# Nanobody variants against a Thiotrichaceae transcriptional regulator

Target, a transcriptional regulator from Thiotrichaceae (possibly one domain of it): MRTLTISLMDSQSAMRDMRQSAIRAWKTGEYQDEALTYATPAQLFKVFTLERWEIIACLQQQAKPISLLELSRLLGVSTQHLQEDLDVLLAEGVVERNANGISTPYAAIHTDFTLKKAA

Starting nanobody, numbered sequentially along the chain: QVQLQESGGGLVQAGGSLRLSCAASGSTSNILIMGWYRQAPGKEREFVAAIIVDGDTLYADSVKGRFTISRDNAKNTVYLQMNSLKPEDTAVYYCAVFTGGPGAGLYWGQGTQVTVSS

Predicted structure:
Amino acid sequence: MRTLTISLMDSQSAMRDMRQSAIRAWKTGEYQDEALTYATPAQLFKVFTLERWEIIACLQQQAKPISLLELSRLLGVSTQHLQEDLDVLLAEGVVERNANGISTPYAAIHTDFTLKKAA
Amino acid sequence: QVQLQESGGGLVQAGGSLRLSCAASGSTSNILIMGWYRQAPGKEREFVAAIIVDGDTLYADSVKGRFTISRDNAKNTVYLQMNSLKPEDTAVYYCAVFTGGPGAGLYWGQGTQVTVSS
């Protein structure tokens, strides 16, 4: 079961945390969590729109990868519109596409963040 | 999703030098560490050297002062300059890369043989 964590973090803090986690994993061989970080809520919600969450949820319910046409039918949206959303999700790595079809490798997606006023 | 191609291994006399190369291709935008491990016959794979995305380097104590790791960022290629080689350095040397983000993990090359004769 793979879990993706989505969170807010400024770019310098994100790099520092990724660096520390990578060094630990390199030295110990232990599993490291998969994460996407965004600097602002606006950046996060530009990627993860309502429609894109619906795509992810639909794909999570499929036992096997499915075609673009089948996904279009399940969601009730045109293949052209769906492809635009899929391009974003593929670029972020949240969904995959190969010869077998479209799928998501993440059984769980965890989102947890705090919006703080600037110092 | 990262493919690694090692080169530069071979046979060398003790006290000699070799330079290993490892080119990374595929999804290389999230590479955080590139480096080298080695495995001698009958032994466990051990850390040799690594270079971190910020340029910092790490070395195993057994190779400090003799081995130098460097990186060509434009080519996503890491190099290991091995000087003052000893018979104890004989092993299969594996390039390794650690990536972050979705698909985070450690990716391995197929290895290149280094043999140091006395």

All structures and binding changes here were computed, and none was observed experimentally.

## Round 1: L to P at position 32, G to N at position 103

The P32/N103 variant probably bound worse, by prediction. In the starting template, the binder's L32 (CDR1) had packed against target helix residues M18 and A22, and its G103 (CDR3) had made a backbone hydrogen bond to target E34. The variant could not be placed reliably, leaving the cause open.

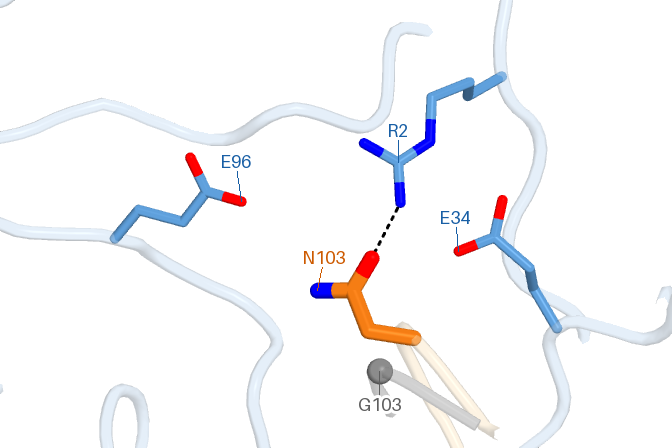
G to N at position 103 near target R2, E34 and E96, with the old side chain gray, the new one orange and target residues blue. Throughout, dashed lines are the polar contacts of just the one model drawn; only those that persist from model to model count as bonds in the text.

## Round 2: I to V at position 33, D to S at position 56

The predicted outcome of V33 with S56 was a loss of binding. Binder I33 (CDR1) had lain against target A22, I23 and W26, and D56 (CDR2) had formed a salt bridge with target R19. No dependable pose emerged, though lost bulk or lost charge could each have hurt.

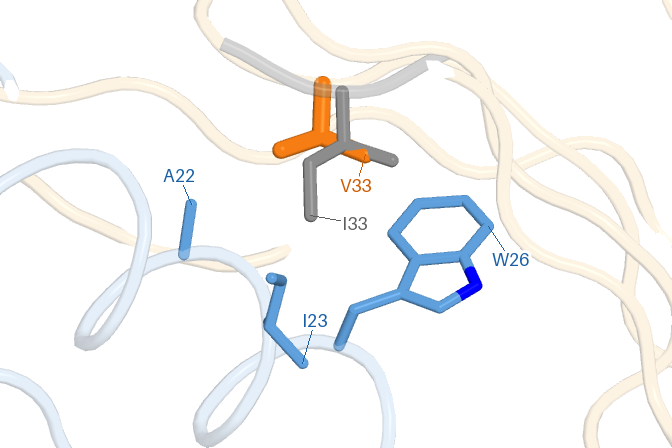
I to V at position 33, with target A22, I23 and W26.

## Round 3: A to G at position 96

What this change did, basically, was boost predicted binding. At the base of CDR3, alanine had packed against target W26. Glycine hardly reached it, but the binder's framework W108 now did, so removing the methyl may have let the large indole settle better. G96 entered the template.

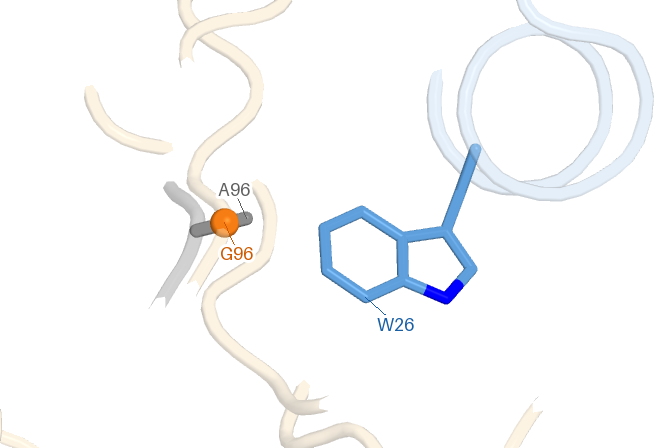
A to G at position 96, with target W26.

## Round 4: F to L at position 98, G to Y at position 101

All told, this CDR3 variant was modelled to bind more strongly, and it became the template. L98 kept phenylalanine's contacts with target A22 and A25, exchanging Q32 for W26. G101 had only grazed target E34 and A35, whereas Y101 packed against target L4, E34, L36, E92, G93 and Y106 and hydrogen-bonded to the backbone of E92 and V94. Its ring and hydroxyl plausibly suited this partly hydrophobic patch, though the changes were not separated here.

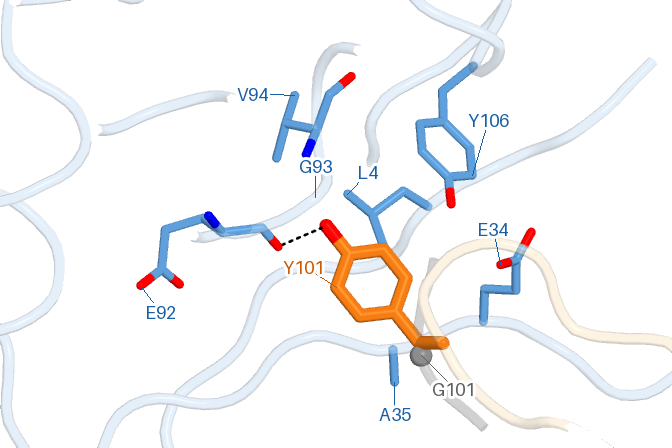
G to Y at position 101, with target L4, E34, A35, E92, G93, V94 and Y106.

## Round 5: L to A at position 32

Relative to the template, A32 was predicted to be highly detrimental to binding. Leucine had covered target M18 and A22, while alanine only brushed A22. Contacts also shifted elsewhere, with binder L98 leaving target W26. Alanine was presumably too short to reach the helix.

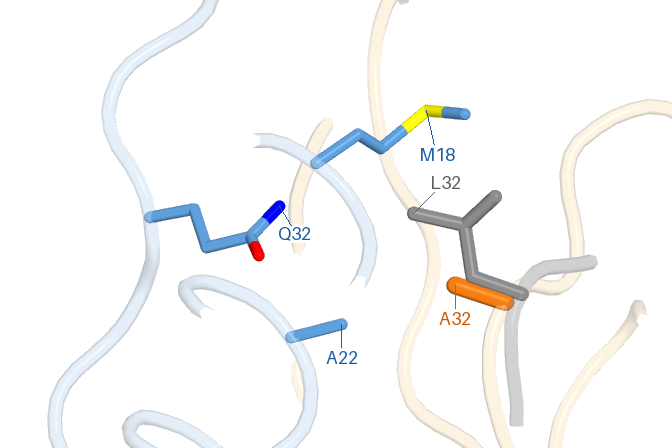
L to A at position 32, with target M18, A22 and Q32.

## Round 6: M to V at position 34, G to I at position 35

For the V34/I35 variant, the computed interface bound far worse. Both original CDR1 residues had sat at the edge of target W26. Branched side chains may have crowded that space or disturbed the nanobody's fold, but the pose was too uncertain to tell.

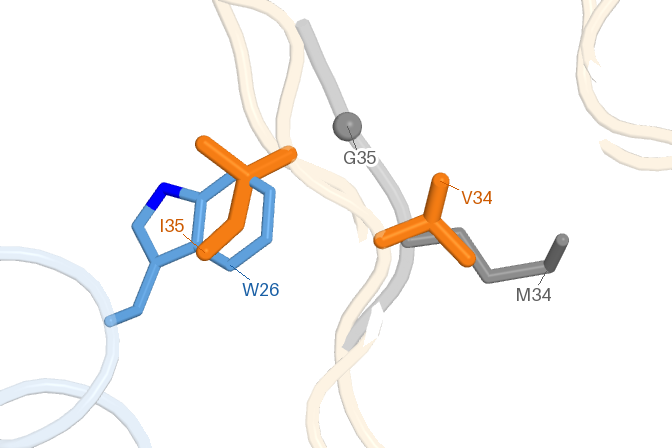
M to V at position 34 and G to I at position 35, laid onto the template's pose beside target W26.

## Round 7: L to Y at position 98, G to N at position 103

The Y98/N103 variant probably bound far better, by prediction, and it became the template. Y98 still packed against target A22 and A25 but gave up W26. N103 kept glycine's backbone bond to target E34, added one to Y106, hydrogen-bonded to R2 and E96, and packed against R2 and P105. Binder A104 gained a backbone bond to target R2.

An amide both donates and accepts hydrogen bonds, which suits such charged neighbours. Still, the credit belonged to the pair. The same asparagine had fared poorly in round 1, alongside P32 and without G96 or Y101.

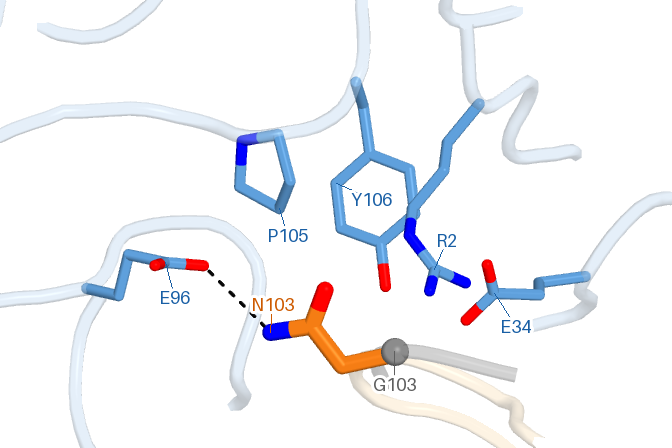
G to N at position 103, with target R2, E34, E96, P105 and Y106.

## Round 8: N to P at position 103

The outcome of P103 was a large loss of predicted binding. Asparagine's hydrogen bonds vanished, proline only skimmed target R2 and E34, and binder A104 lost its bond to R2. Proline's rigidity and lack of both a backbone NH and a polar side chain likely explained this.

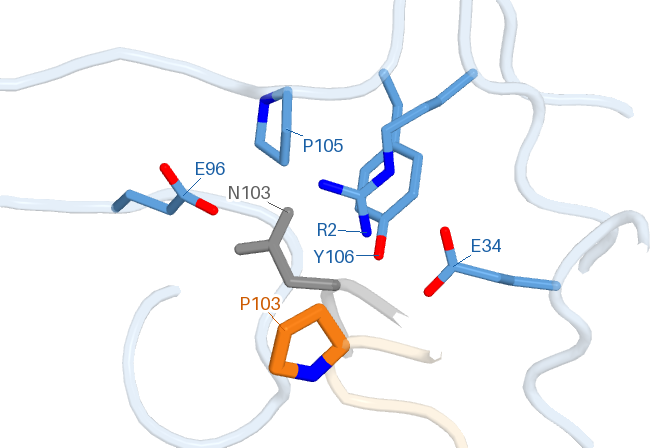
N to P at position 103, with target R2, E34, E96, P105 and Y106.

## Round 9: N to G at position 103, A to S at position 104

What these changes did was reduce predicted binding. G103 retained the backbone bonds to target E34 and Y106 but lost the contacts with R2, E96 and P105. S104 reproduced alanine's contacts with target R2 and E34. That pointed to the missing amide, without clearing serine.

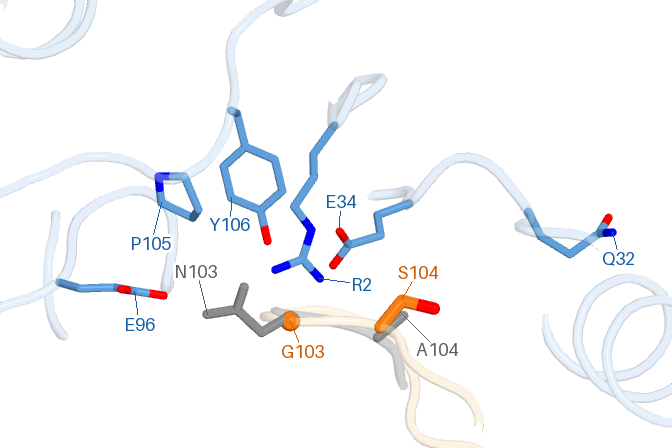
N to G at position 103 and A to S at position 104, with target R2, Q32, E34, E96, P105 and Y106.

## Round 10: L to M at position 32, Y to S at position 101

All told, the M32/S101 variant was expected to bind much more weakly. Methionine preserved leucine's packing against target M18 and A22. Serine packed only against target E34 and A35, giving up tyrosine's broad coverage and hydrogen bonds, which made it the likelier cause.

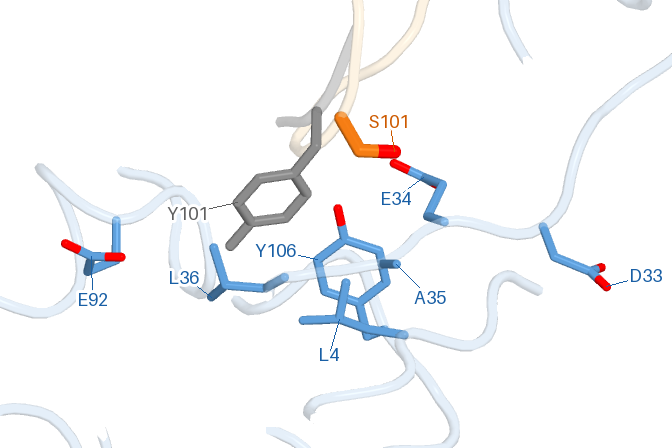
Y to S at position 101, with target L4, D33, E34, A35, L36, E92 and Y106.

## Round 11: G to D at position 35

Compared with the template, D35 was predicted to be very harmful to binding, and it yielded no trustworthy pose. Glycine had just reached target W26. As with isoleucine in round 6, there may have been no room for a side chain, and burying a charge would add to the cost.

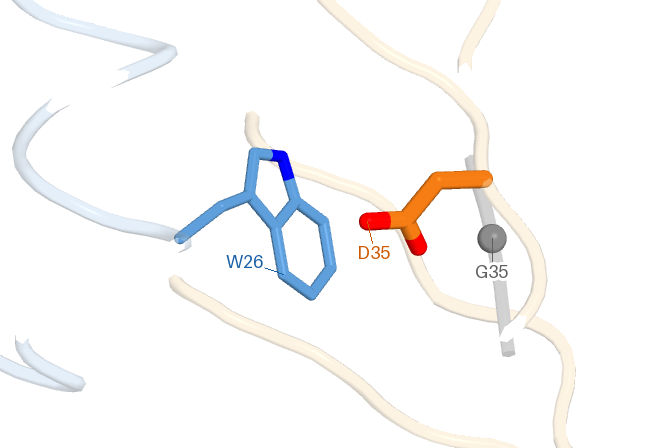
G to D at position 35, with target W26.

## Round 12: G to A at position 96, Y to S at position 101

For the A96/S101 variant, the modelled interface bound far worse and had no reliable geometry. It restored the methyl beside target W26 and removed the ring that had spanned target L4, L36 and Y106. Either could have contributed.

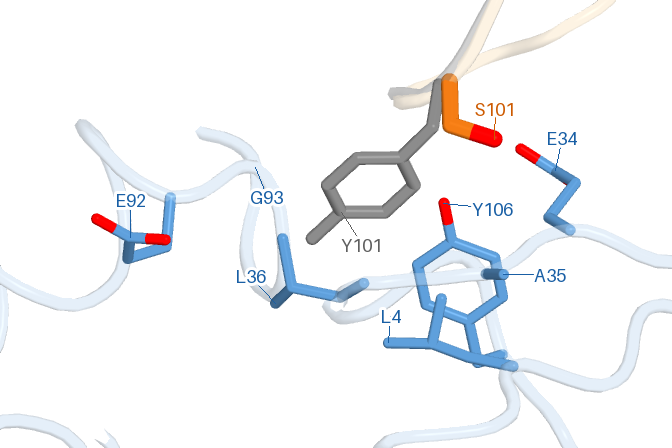
Y to S at position 101, with target L4, E34, A35, L36, E92, G93 and Y106.

## Round 13: Y to G at position 101

The G101 variant probably bound far worse, by prediction. Tyrosine's packing and hydrogen bonds gave way to faint contact with target E34 and A35. Binder P102 picked up target L4 and L36, but N103 lost its backbone bonds to target E34 and Y106. This lone change isolated Y101's importance and suggested that it also positioned the loop.

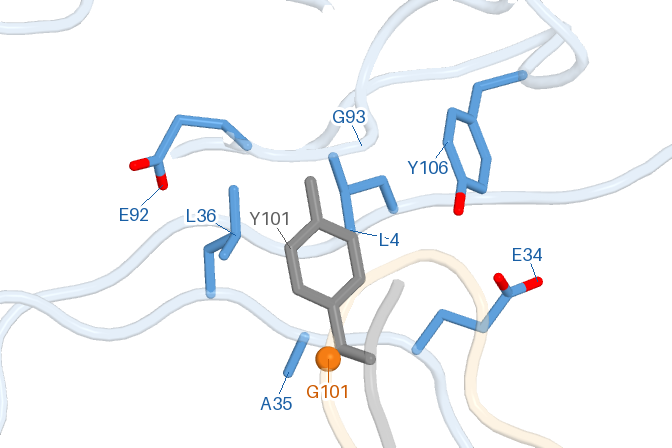
Y to G at position 101, with target L4, E34, A35, L36, E92, G93 and Y106.

## Round 14: D to N at position 56, P to H at position 102

The computed outcome of N56 with H102 was a steep loss of binding. Neutral N56 still touched target R19, but without the salt bridge. H102 kept proline's contact with target G93 and added backbone bonds to R2, E34 and Y106, while binder N103 let go of R2. The new bonds apparently could not offset the lost charge or the loop's rearrangement.

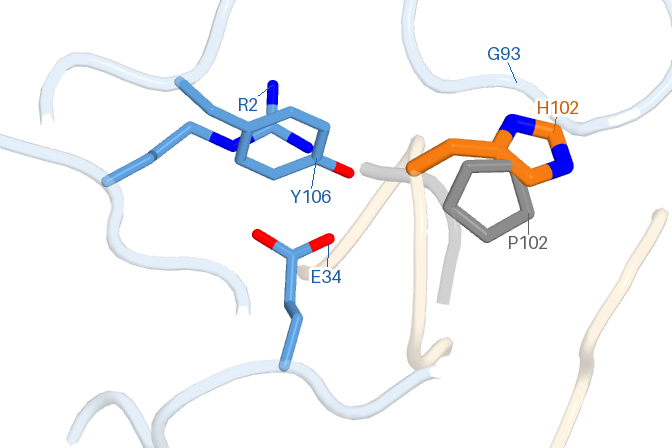
P to H at position 102, with target R2, E34, G93 and Y106.

## Round 15: P to Y at position 102, A to Y at position 104

What the two tyrosines did was sharply reduce predicted binding. Y102 added target E92 to proline's G93 contact. Y104 reached target Y31 and Q32 but lost alanine's backbone bonds to R2 and E34. Binder Y101 and N103 also lost hydrogen bonds, to target V94 and R2 respectively, so the added bulk may have displaced the loop.

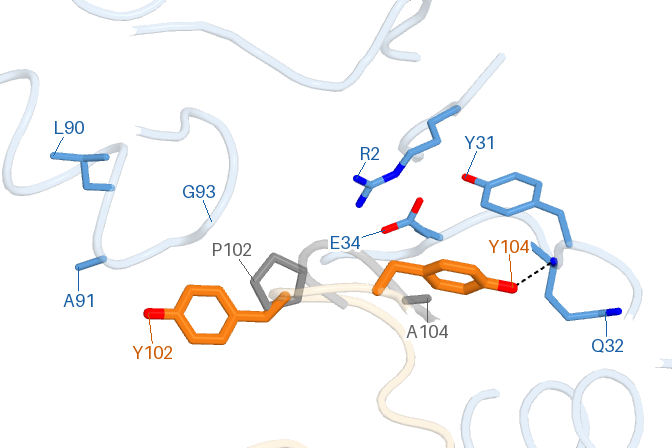
P to Y at position 102 and A to Y at position 104, with target R2, Y31, Q32, E34, L90, A91 and G93.

## Round 16: A to T at position 104

All told, the T104 variant was predicted to bind far more weakly. Threonine packed against and hydrogen-bonded to target E34, but alanine's backbone bonds to R2 and E34 were gone, as was binder N103's hold on R2. A branched residue probably fitted this stretch of loop poorly.

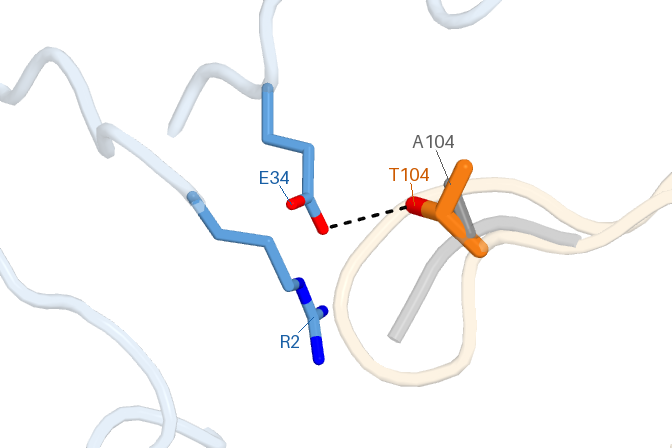
A to T at position 104, with target R2 and E34.

## Round 17: V to I at position 97

Relative to the template, I97 in CDR3 was predicted to be detrimental to binding. Valine and isoleucine alike scarcely met target W26, and binder N103 lost its packing against target R2. These contacts offered no clear explanation.

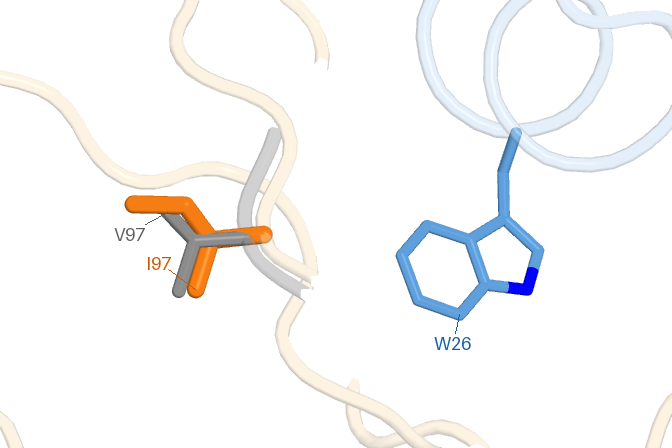
V to I at position 97, with target W26.

## Round 18: Y to W at position 101, P to N at position 102

For the W101/N102 variant, the predicted interface bound far worse, with no credible pose. Tryptophan is larger and lacks the hydroxyl that presumably bonded to the backbone of target E92 and V94. Asparagine removed proline's rigidity beside target G93. Neither effect was isolated.

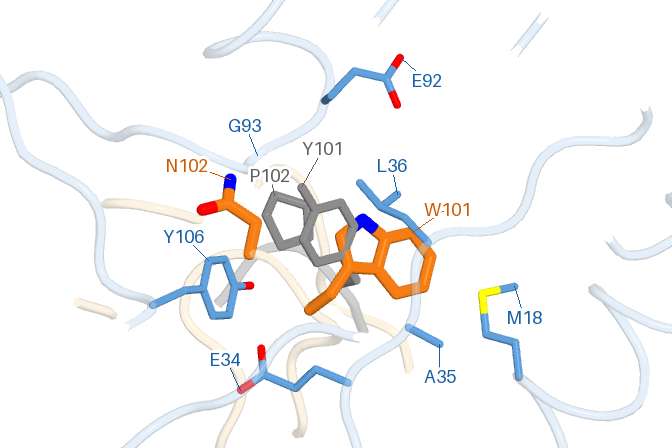
Y to W at position 101 and P to N at position 102, with target M18, E34, A35, L36, E92, G93 and Y106.

## The best design and what the target favored

The round 7 template, carrying G96, Y98, Y101 and N103, was the best overall. It had a confidently modelled interface and was predicted to bind far better than the start.

Final sequence: QVQLQESGGGLVQAGGSLRLSCAASGSTSNILIMGWYRQAPGKEREFVAAIIVDGDTLYADSVKGRFTISRDNAKNTVYLQMNSLKPEDTAVYYCGVYTGYPNAGLYWGQGTQVTVSS

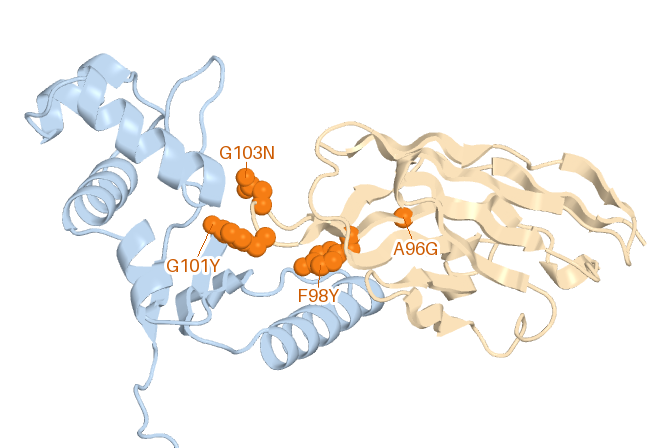
The whole final complex, with the target pale blue, the binder pale orange and side chains that differ from the start as orange spheres.

Along the target's helix, the predictions favored hydrophobic cover: binder L32 over M18 and A22, I33 and I52 against I23, and Y98 over A22 and A25. Target W26 was enclosed by binder I33, Y37, A50, L106 and W108, and glycines at binder positions 35 and 96 seemed to leave it room. Acidic D54 and D56 paired with target R19, although their value was never tested alone.

At the target's strands and adjoining loops, the predictions favored tyrosine at binder position 101 for packing and hydrogen bonding, proline at 102, asparagine at 103 between target R2 and E96, and a small alanine at 104 with its backbone bonded to target R2 and E34. They argued against shrinking binder L32 or Y101, filling position 35, enlarging V97, putting proline at 103, or placing branched or bulky residues at 104.